A tryptophan set in a helix is the most distinctive residue of this binding site. Around it lie valines and other helical side chains, with strands and acid-rich loops completing the surface. It belongs to our target, an SMI1/KNR4 family protein from Micromonosporaceae.

Here is the target sequence: MFDGRFAWLAGARDPRVAYMRPIDARADKALLGAGLPDPFVEFMGRPELSGAVPSCTACWWQWPARPVPSPVGAGARLLRFLNDQQDCLFWYLYLEPDGGHRVLAGGINYDTWAEDGIDETDAAGDLVEVAPDFERFVYRFWVENLAWFEVVGQERDWDDLSPPVQDYLAHYRAAAVGS

And here is the antibody Fv we start from: VH: QVQLVQSGAEVKKPGSSVKVSCKASGGKLSSFVLSWVRQAPGQGLEWMGWILAILLQTNYAQKFQGRVIITADESSNTAYMELNSLKSEDTAVYYCAKSDGGLELLDSLRHYKGLDIWGQGTMVTVSS VL: DIVLTQTPLSLPVSLGDQASISCRSSQSHLGIYLSKLLHWYLQKPGQSPKLLIYKVSNRASGVPDRFSGSGSGTDFTLKISRVEAEDLGVYFCSQPSGQGTITFGAGTKLELK

This is the structural model for those sequences.
Amino acid sequence: MFDGRFAWLAGARDPRVAYMRPIDARADKALLGAGLPDPFVEFMGRPELSGAVPSCTACWWQWPARPVPSPVGAGARLLRFLNDQQDCLFWYLYLEPDGGHRVLAGGINYDTWAEDGIDETDAAGDLVEVAPDFERFVYRFWVENLAWFEVVGQERDWDDLSPPVQDYLAHYRAAAVGS
Amino acid sequence: QVQLVQSGAEVKKPGSSVKVSCKASGGKLSSFVLSWVRQAPGQGLEWMGWILAILLQTNYAQKFQGRVIITADESSNTAYMELNSLKSEDTAVYYCAKSDGGLELLDSLRHYKGLDIWGQGTMVTVSS
Amino acid sequence: DIVLTQTPLSLPVSLGDQASISCRSSQSHLGIYLSKLLHWYLQKPGQSPKLLIYKVSNRASGVPDRFSGSGSGTDFTLKISRVEAEDLGVYFCSQPSGQGTITFGAGTKLELK
């Protein structure tokens, strides 16, 4: 399922859903040099993938020039890849020195954090891990935004939710009943 | 446009329970987060909890944990707040109010526009 | 848990005055994004509260442009450029805390001198 190929994004588009503007970095493979996760490179090079993700807040993908040193974690780097429309929430690859990565979100643009006087305490209070890797982040972002359109925008009953939305929400619904 | 209409005033004895209803119209109850907020006479607003009916999820303020039960009935498009073991300090106007989207699970913090539609309030008087 | 401190608690005005109400959040360094989800409500005498300003500075539908909100970090301000009689009442700020809870300030009563 999560094998770096995003096959789970396959499916019919709903014309009542607002999908994000696609990004395509195929022509700029040297943009970031090396060390980026294979699923991230795959996703950013295929506009049919980035264009298949909905956003109820008009978020937009950004193809950055290069990672910056992270304000948290020795030797780690941040790569900003997704922005809220009002620039009040940003998502980063957190690139670990050993080649691993995680996805963080925060309210500060860290591209110039050292020049802006932001320190590790400020950043640790702002940055939150939201996914263990890029593909799982995209899946969660996709299904939660799709759920917003189906539940809030379209006011669907439970039985009318699309299979991916119903399956995702059933995990939380069953846990609530079990309490 | 969503409207929220609450049940009528109640007079209760200490130790009893009250169940206040909140009927939604112009929108589906399961499609938004519904909060309960109370206001004692001459006092400020006190959030009690919320329900997101599509997930059957509730969240309660610590002060009310164990005494409050918030439920929803999708067939009647009506939410309920039940407060148990009533005391005189529970005398208040009880409001239901909605916000758009869920909270943590549906990335709703980015869409949280506050409590944009309020019910008319239900006076609950607890006296011996 | 967040504490919202409103000042002043009572604000006597004459009609036509400019009014300024402060809300200070105890959340100083954690959840900087969440602090921007600061909302203002007006409760007129005998009425339910009504949403006035959401997310610091956005006016709710039908709210006149004499109302404006501003602020950042932990300090937020609601301003009324020219107070009208319909603006009298109690103003509350609110902010969600982590885990989906909601906190209200104690209120600021806008009243005639």

Every structure and every binding outcome you will meet comes from computer prediction, and none has been measured in the laboratory. Residues are numbered sequentially along each chain, without an antibody numbering scheme.

Let's get our bearings. That tryptophan is the target's W148. In the starting model, heavy-chain K28 forms a salt bridge with target D157, and heavy-chain S31 hydrogen-bonds to the backbone of target V151. Heavy-chain I54, L55 and L56 rest on the stretch from target V151 to R173, while light-chain I32 and Y33 meet target D126 and L89. We compare each design with the best so far, which I'll call the reference.

We begin in CDR-L1 with light-chain K36→T. The lysine only grazes target C88 and G107. The substitution is expected to hurt, so we keep the starting reference. The model cannot place this variant on the target with confidence, which leaves us no new contacts to inspect. Perhaps the lysine's reach or charge matters near an acidic surface, even with so little direct contact.

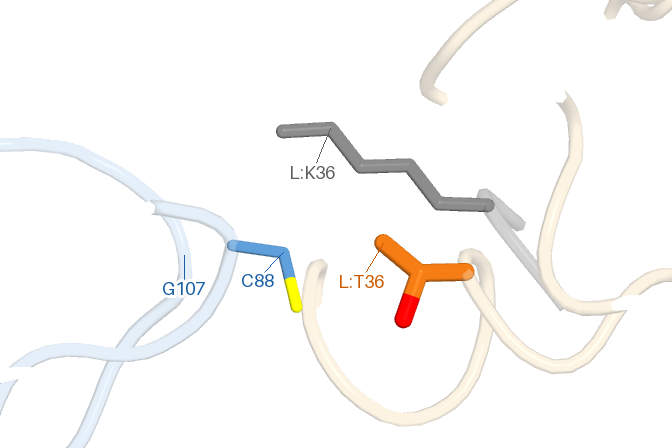
Light-chain K36→T near target C88 and G107, with the old side chain in gray, the new one in orange and target residues in blue. Dashes in these pictures mark polar contacts in a single prediction; the text counts only contacts that most of the models share.

Now take heavy-chain L56→A in CDR-H2, where the leucine lies against target R173. This design is a poorer predicted binder, again without a reliable pose. An arginine has a long hydrocarbon stem that a leucine can cover, and alanine is probably too short to do that job.

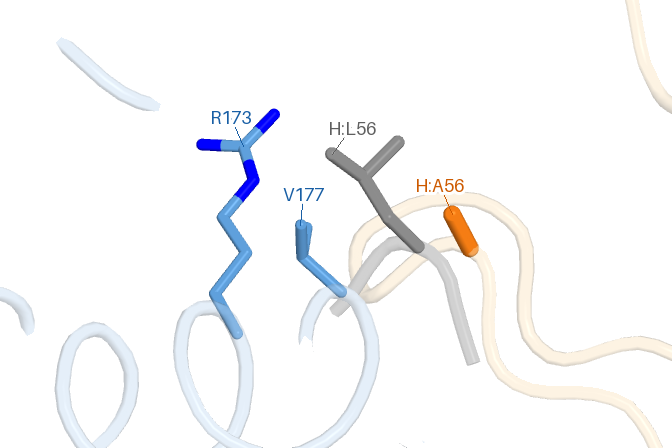
Heavy-chain L56→A beside target R173 and V177.

Next door, heavy-chain L55 sits on target L169, and the substitution is L55→F. The modelled interaction gets weaker. No dependable arrangement of the complex emerges, so the explanation is tentative: phenylalanine keeps the hydrophobic character, but its broad, rigid ring may not fit where a branched leucine does.

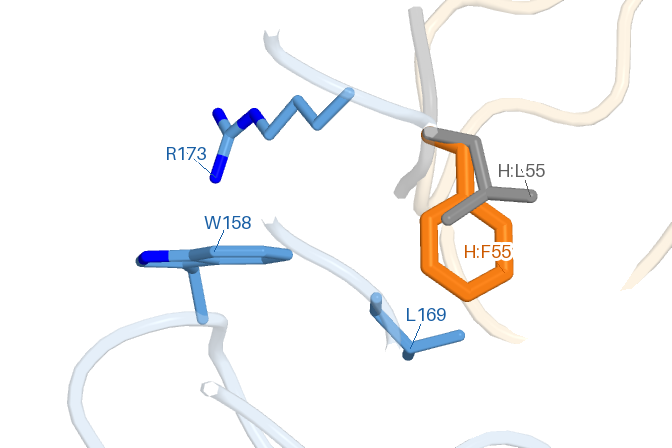
Heavy-chain L55→F with target W158, L169 and R173.

We move to CDR-H3 for heavy-chain L106→P. The leucine makes only glancing contact with target E144 and L169. This substitution is predicted to be strongly beneficial, and the design becomes our reference. The proline settles against target Y172. Elsewhere, the backbone of heavy-chain G101 gains a hydrogen bond to target W148, and light-chain K36 gains one to the backbone of target G107. Proline rings pack well on aromatic rings, and proline also restricts its own backbone. A plausible reading is that it holds the loop in a shape that suits the site.

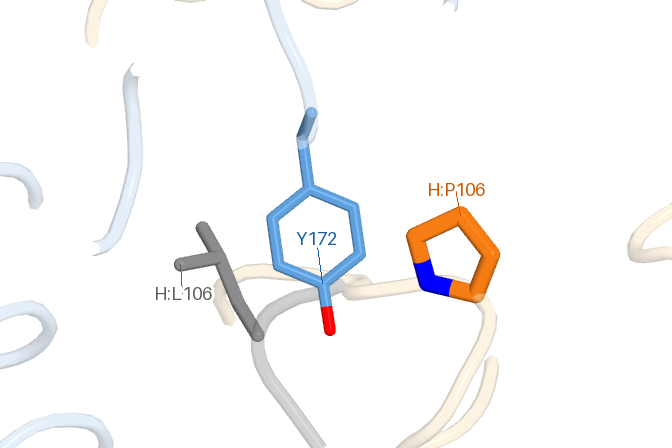
Heavy-chain L106→P next to target Y172.

With that proline in place, we try heavy-chain L55→T, again replacing the leucine on target L169. The result is a poorer predicted binder than the reference. Threonine touches both L169 and Y172 of the target, but neighbouring heavy-chain L56 loses its hold on target R173. Touching another residue is no guarantee of a better fit. Leucine's particular shape may be what seats this loop properly.

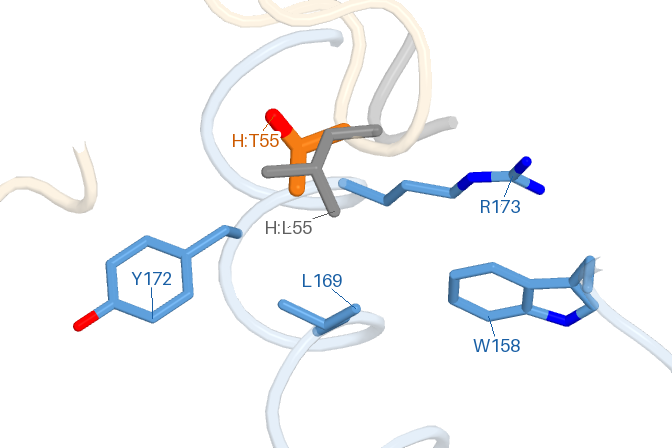
Heavy-chain L55→T among target W158, L169, Y172 and R173.

Consider heavy-chain L103→A. In the reference, this CDR-H3 leucine nestles against target A147, W148 and V151, a hydrophobic patch on the helix. The modelled interaction gets much weaker. Alanine finds no consistent contact, the antibody shifts on the target, and light-chain K36 loses its hydrogen bond to target G107. That suggests the leucine is an anchor that helps position the whole Fv.

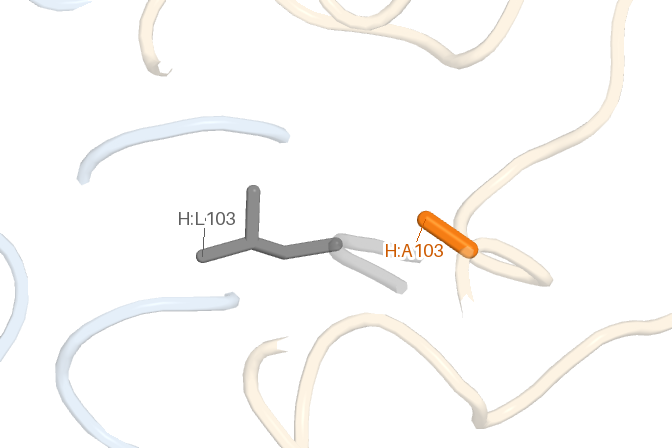
A close view of heavy-chain L103→A.

One residue earlier, heavy-chain G102 brushes target V152, and we make it G102→K. This is predicted to be deleterious. The lysine only skims target T57 and W148, and it finds no salt bridge. We may be giving up glycine's backbone freedom for a long, charged side chain that earns little in return.

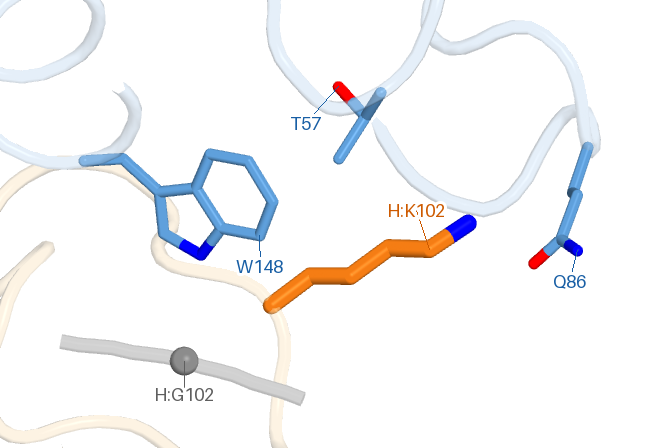
Heavy-chain G102→K near target T57, Q86 and W148.

What about heavy-chain L105→D? This leucine lies across target E144, L169 and Y172. The substitution is expected to hurt badly, and the model no longer settles on a trustworthy pose. The chemistry offers a likely reason: aspartate would remove a hydrophobic contact and bring a negative charge up to a glutamate.

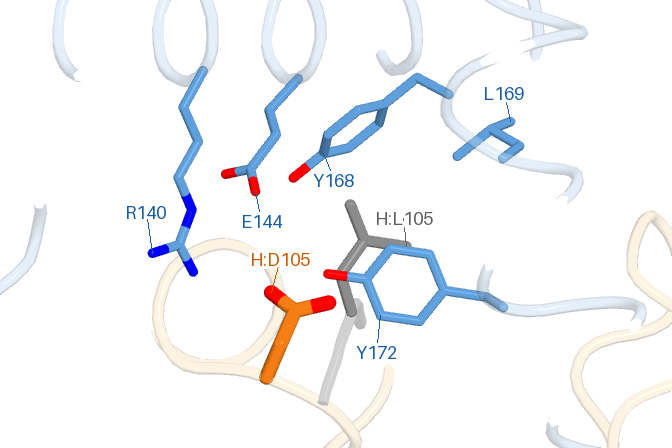
Heavy-chain L105→D with target R140, E144, Y168, L169 and Y172.

Over in CDR-L1, we have light-chain L30→M, at a leucine that just reaches target G125. The design is a far poorer predicted binder. Yet the methionine rests against both D122 and G125 of the target. These contacts don't explain the loss, and they remind us that a conservative substitution at the rim can still have a large predicted effect.

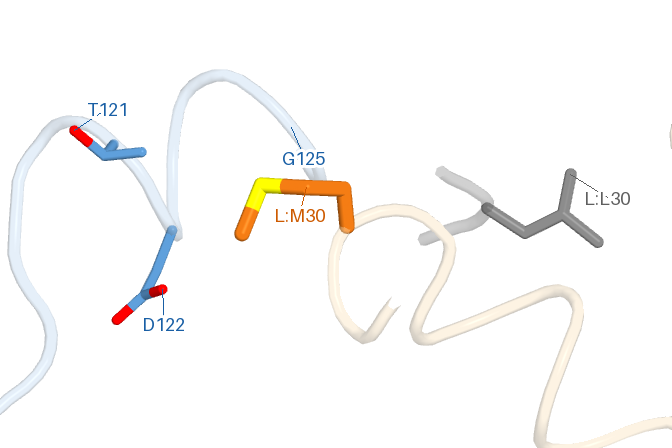
Light-chain L30→M beside target T121, D122 and G125.

Heavy-chain S31→A takes us to CDR-H1. The serine hydrogen-bonds to the backbone of target V151 and sits against V151 and E155. Here the modelled interaction weakens sharply. Alanine keeps the contact with target E155 but loses both the bond and the packing at V151. Since the two side chains differ only by a hydroxyl, that hydrogen bond is the natural suspect.

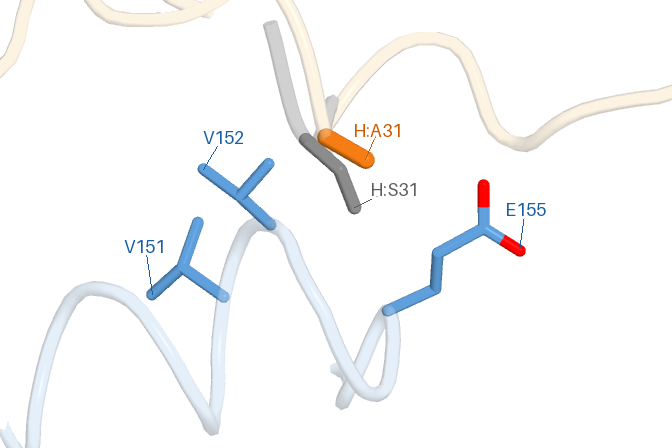
Heavy-chain S31→A with target V151, V152 and E155.

We return to the leucine on target L169 with heavy-chain L55→H. This substitution is predicted to be strongly deleterious, and the variant has no convincing pose. Histidine is both flat and polar. Taken with phenylalanine and threonine, it suggests that this spot favors leucine's combination of size, branching and hydrophobicity.

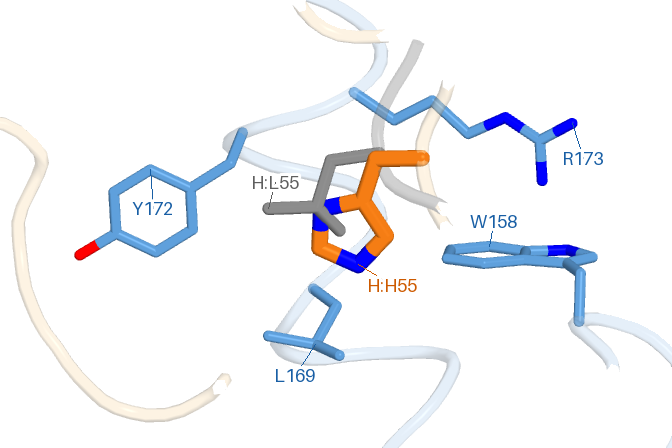
Heavy-chain L55→H among target W158, L169, Y172 and R173.

Now look at light-chain Y33→F, where the tyrosine leans on target L89. The substitution is expected to hurt a great deal. Phenylalanine still meets L89 and also reaches target G107, so the contacts give no clear account of the drop. The hydroxyl appears to matter, although we cannot point to a hydrogen-bond partner for it.

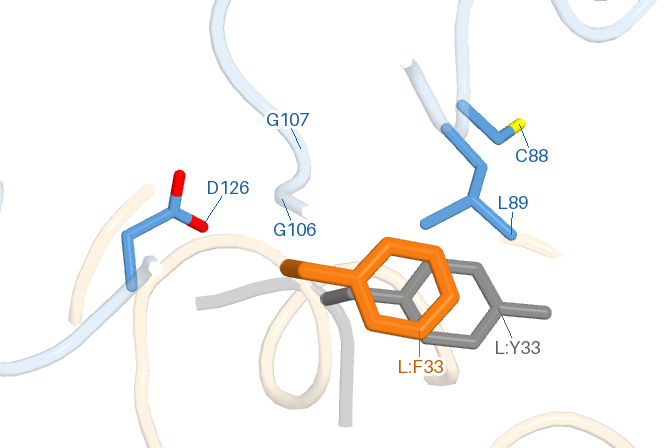
Light-chain Y33→F near target C88, L89, G106, G107 and D126.

Heavy-chain P106→R replaces the proline that rests on target Y172. We get a much poorer predicted binder. The arginine ends up near target R140, positive against positive, and light-chain I32 loses its contact with target I108. Repulsion may contribute. But both leucine and arginine fare worse than proline here, which also points to the ring and its constraint on the backbone.

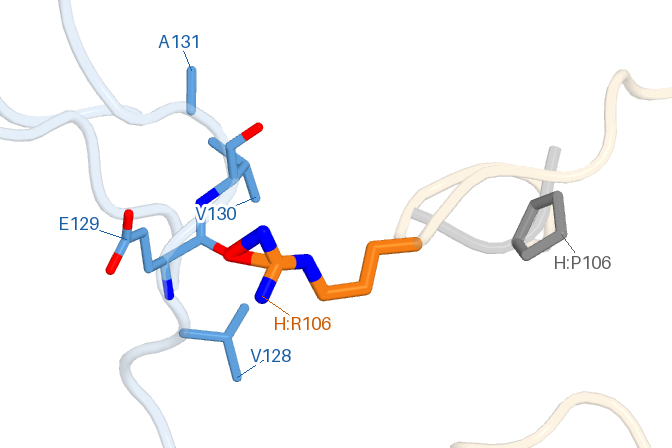
Heavy-chain P106→R with target V128, E129, V130 and A131.

With heavy-chain L103→R, we revisit the leucine on target A147, W148 and V151. The modelled interaction is far weaker, and the antibody cannot be confidently placed. Alanine was small and arginine is large and charged, yet both lose heavily. The patch seems to call for a side chain that is substantial and also nonpolar.

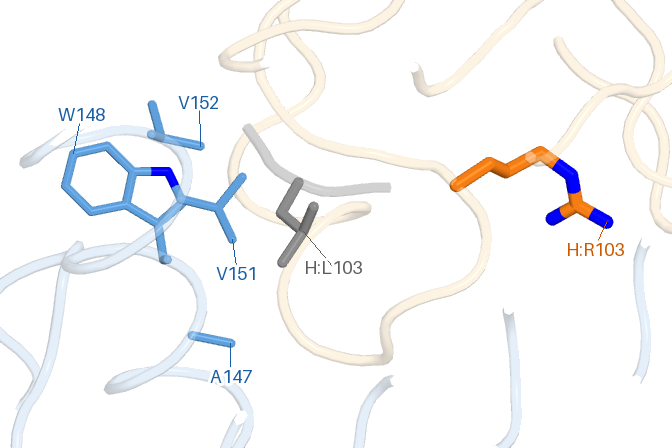
Heavy-chain L103→R against target A147, W148, V151 and V152.

Further along CDR-H3 comes heavy-chain S108→L, at a serine that hydrogen-bonds to target E144. This substitution is expected to help, and the design becomes the reference. The leucine gives up the hydrogen bond and packs against target E144 and W148. Heavy-chain D107 now lies against target R140 and E144, and heavy-chain R110 gains a salt bridge with target D84. There are costs: heavy-chain L103 leaves target A147, light-chain I32 leaves target I108, and light-chain K36 loses its bond to target G107. Covering more of the tryptophan, together with the new contacts along the loop, probably outweighs those losses.

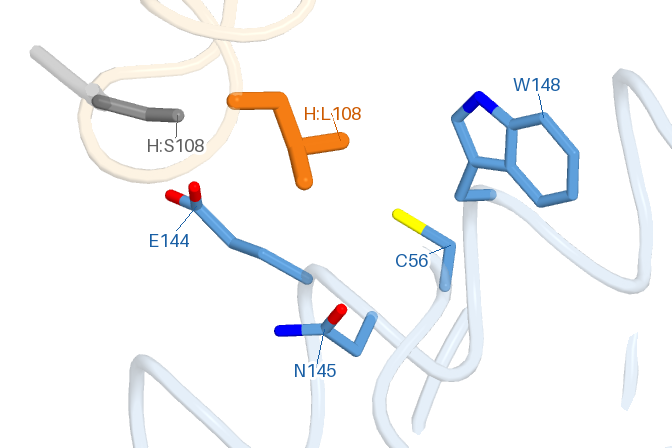
Heavy-chain S108→L with target C56, E144, N145 and W148.

That design is the best overall. It carries heavy-chain L106→P and S108→L, has a confidently modelled interface, and is a far better predicted binder than the one we started with.

Here is its sequence: VH: QVQLVQSGAEVKKPGSSVKVSCKASGGKLSSFVLSWVRQAPGQGLEWMGWILAILLQTNYAQKFQGRVIITADESSNTAYMELNSLKSEDTAVYYCAKSDGGLELPDLLRHYKGLDIWGQGTMVTVSS VL: DIVLTQTPLSLPVSLGDQASISCRSSQSHLGIYLSKLLHWYLQKPGQSPKLLIYKVSNRASGVPDRFSGSGSGTDFTLKISRVEAEDLGVYFCSQPSGQGTITFGAGTKLELK

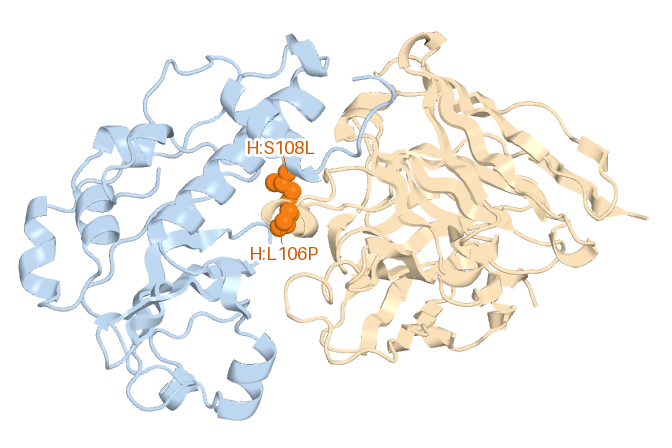
The whole final complex, with the target in pale blue, the antibody in pale orange and the side chains that differ from the start as orange spheres.

So what does this target want from a binder? The predictions favor a CDR-H3 that covers its helical surface with nonpolar side chains. That means heavy-chain L103 on target W148, V151 and V152, heavy-chain L108 on target E144 and W148, and heavy-chain L105 on target E144, L169 and Y172. Heavy-chain position 106 does best with a proline against target Y172, and glycine is preferred to lysine at 102. Beside that loop, the predictions favor leucines at heavy-chain 55 and 56, for target L169 and R173, and the hydroxyl of heavy-chain S31 for the backbone of target V151. Light-chain L30, Y33 and K36 are each preferred to the one alternative tried.

Around this core, the final model pairs opposite charges: heavy-chain K28 with target D157, heavy-chain D107 with target R140, heavy-chain R110 with target D84 and D87, and light-chain K55 with target D87. None of those positions was varied, so their individual worth is untested. What the predictions disfavor is shrinking the contact leucines, putting a ring at heavy-chain 55, introducing charge at heavy-chain 102, 103, 105 or 106, and removing the hydroxyl from heavy-chain S31 or light-chain Y33.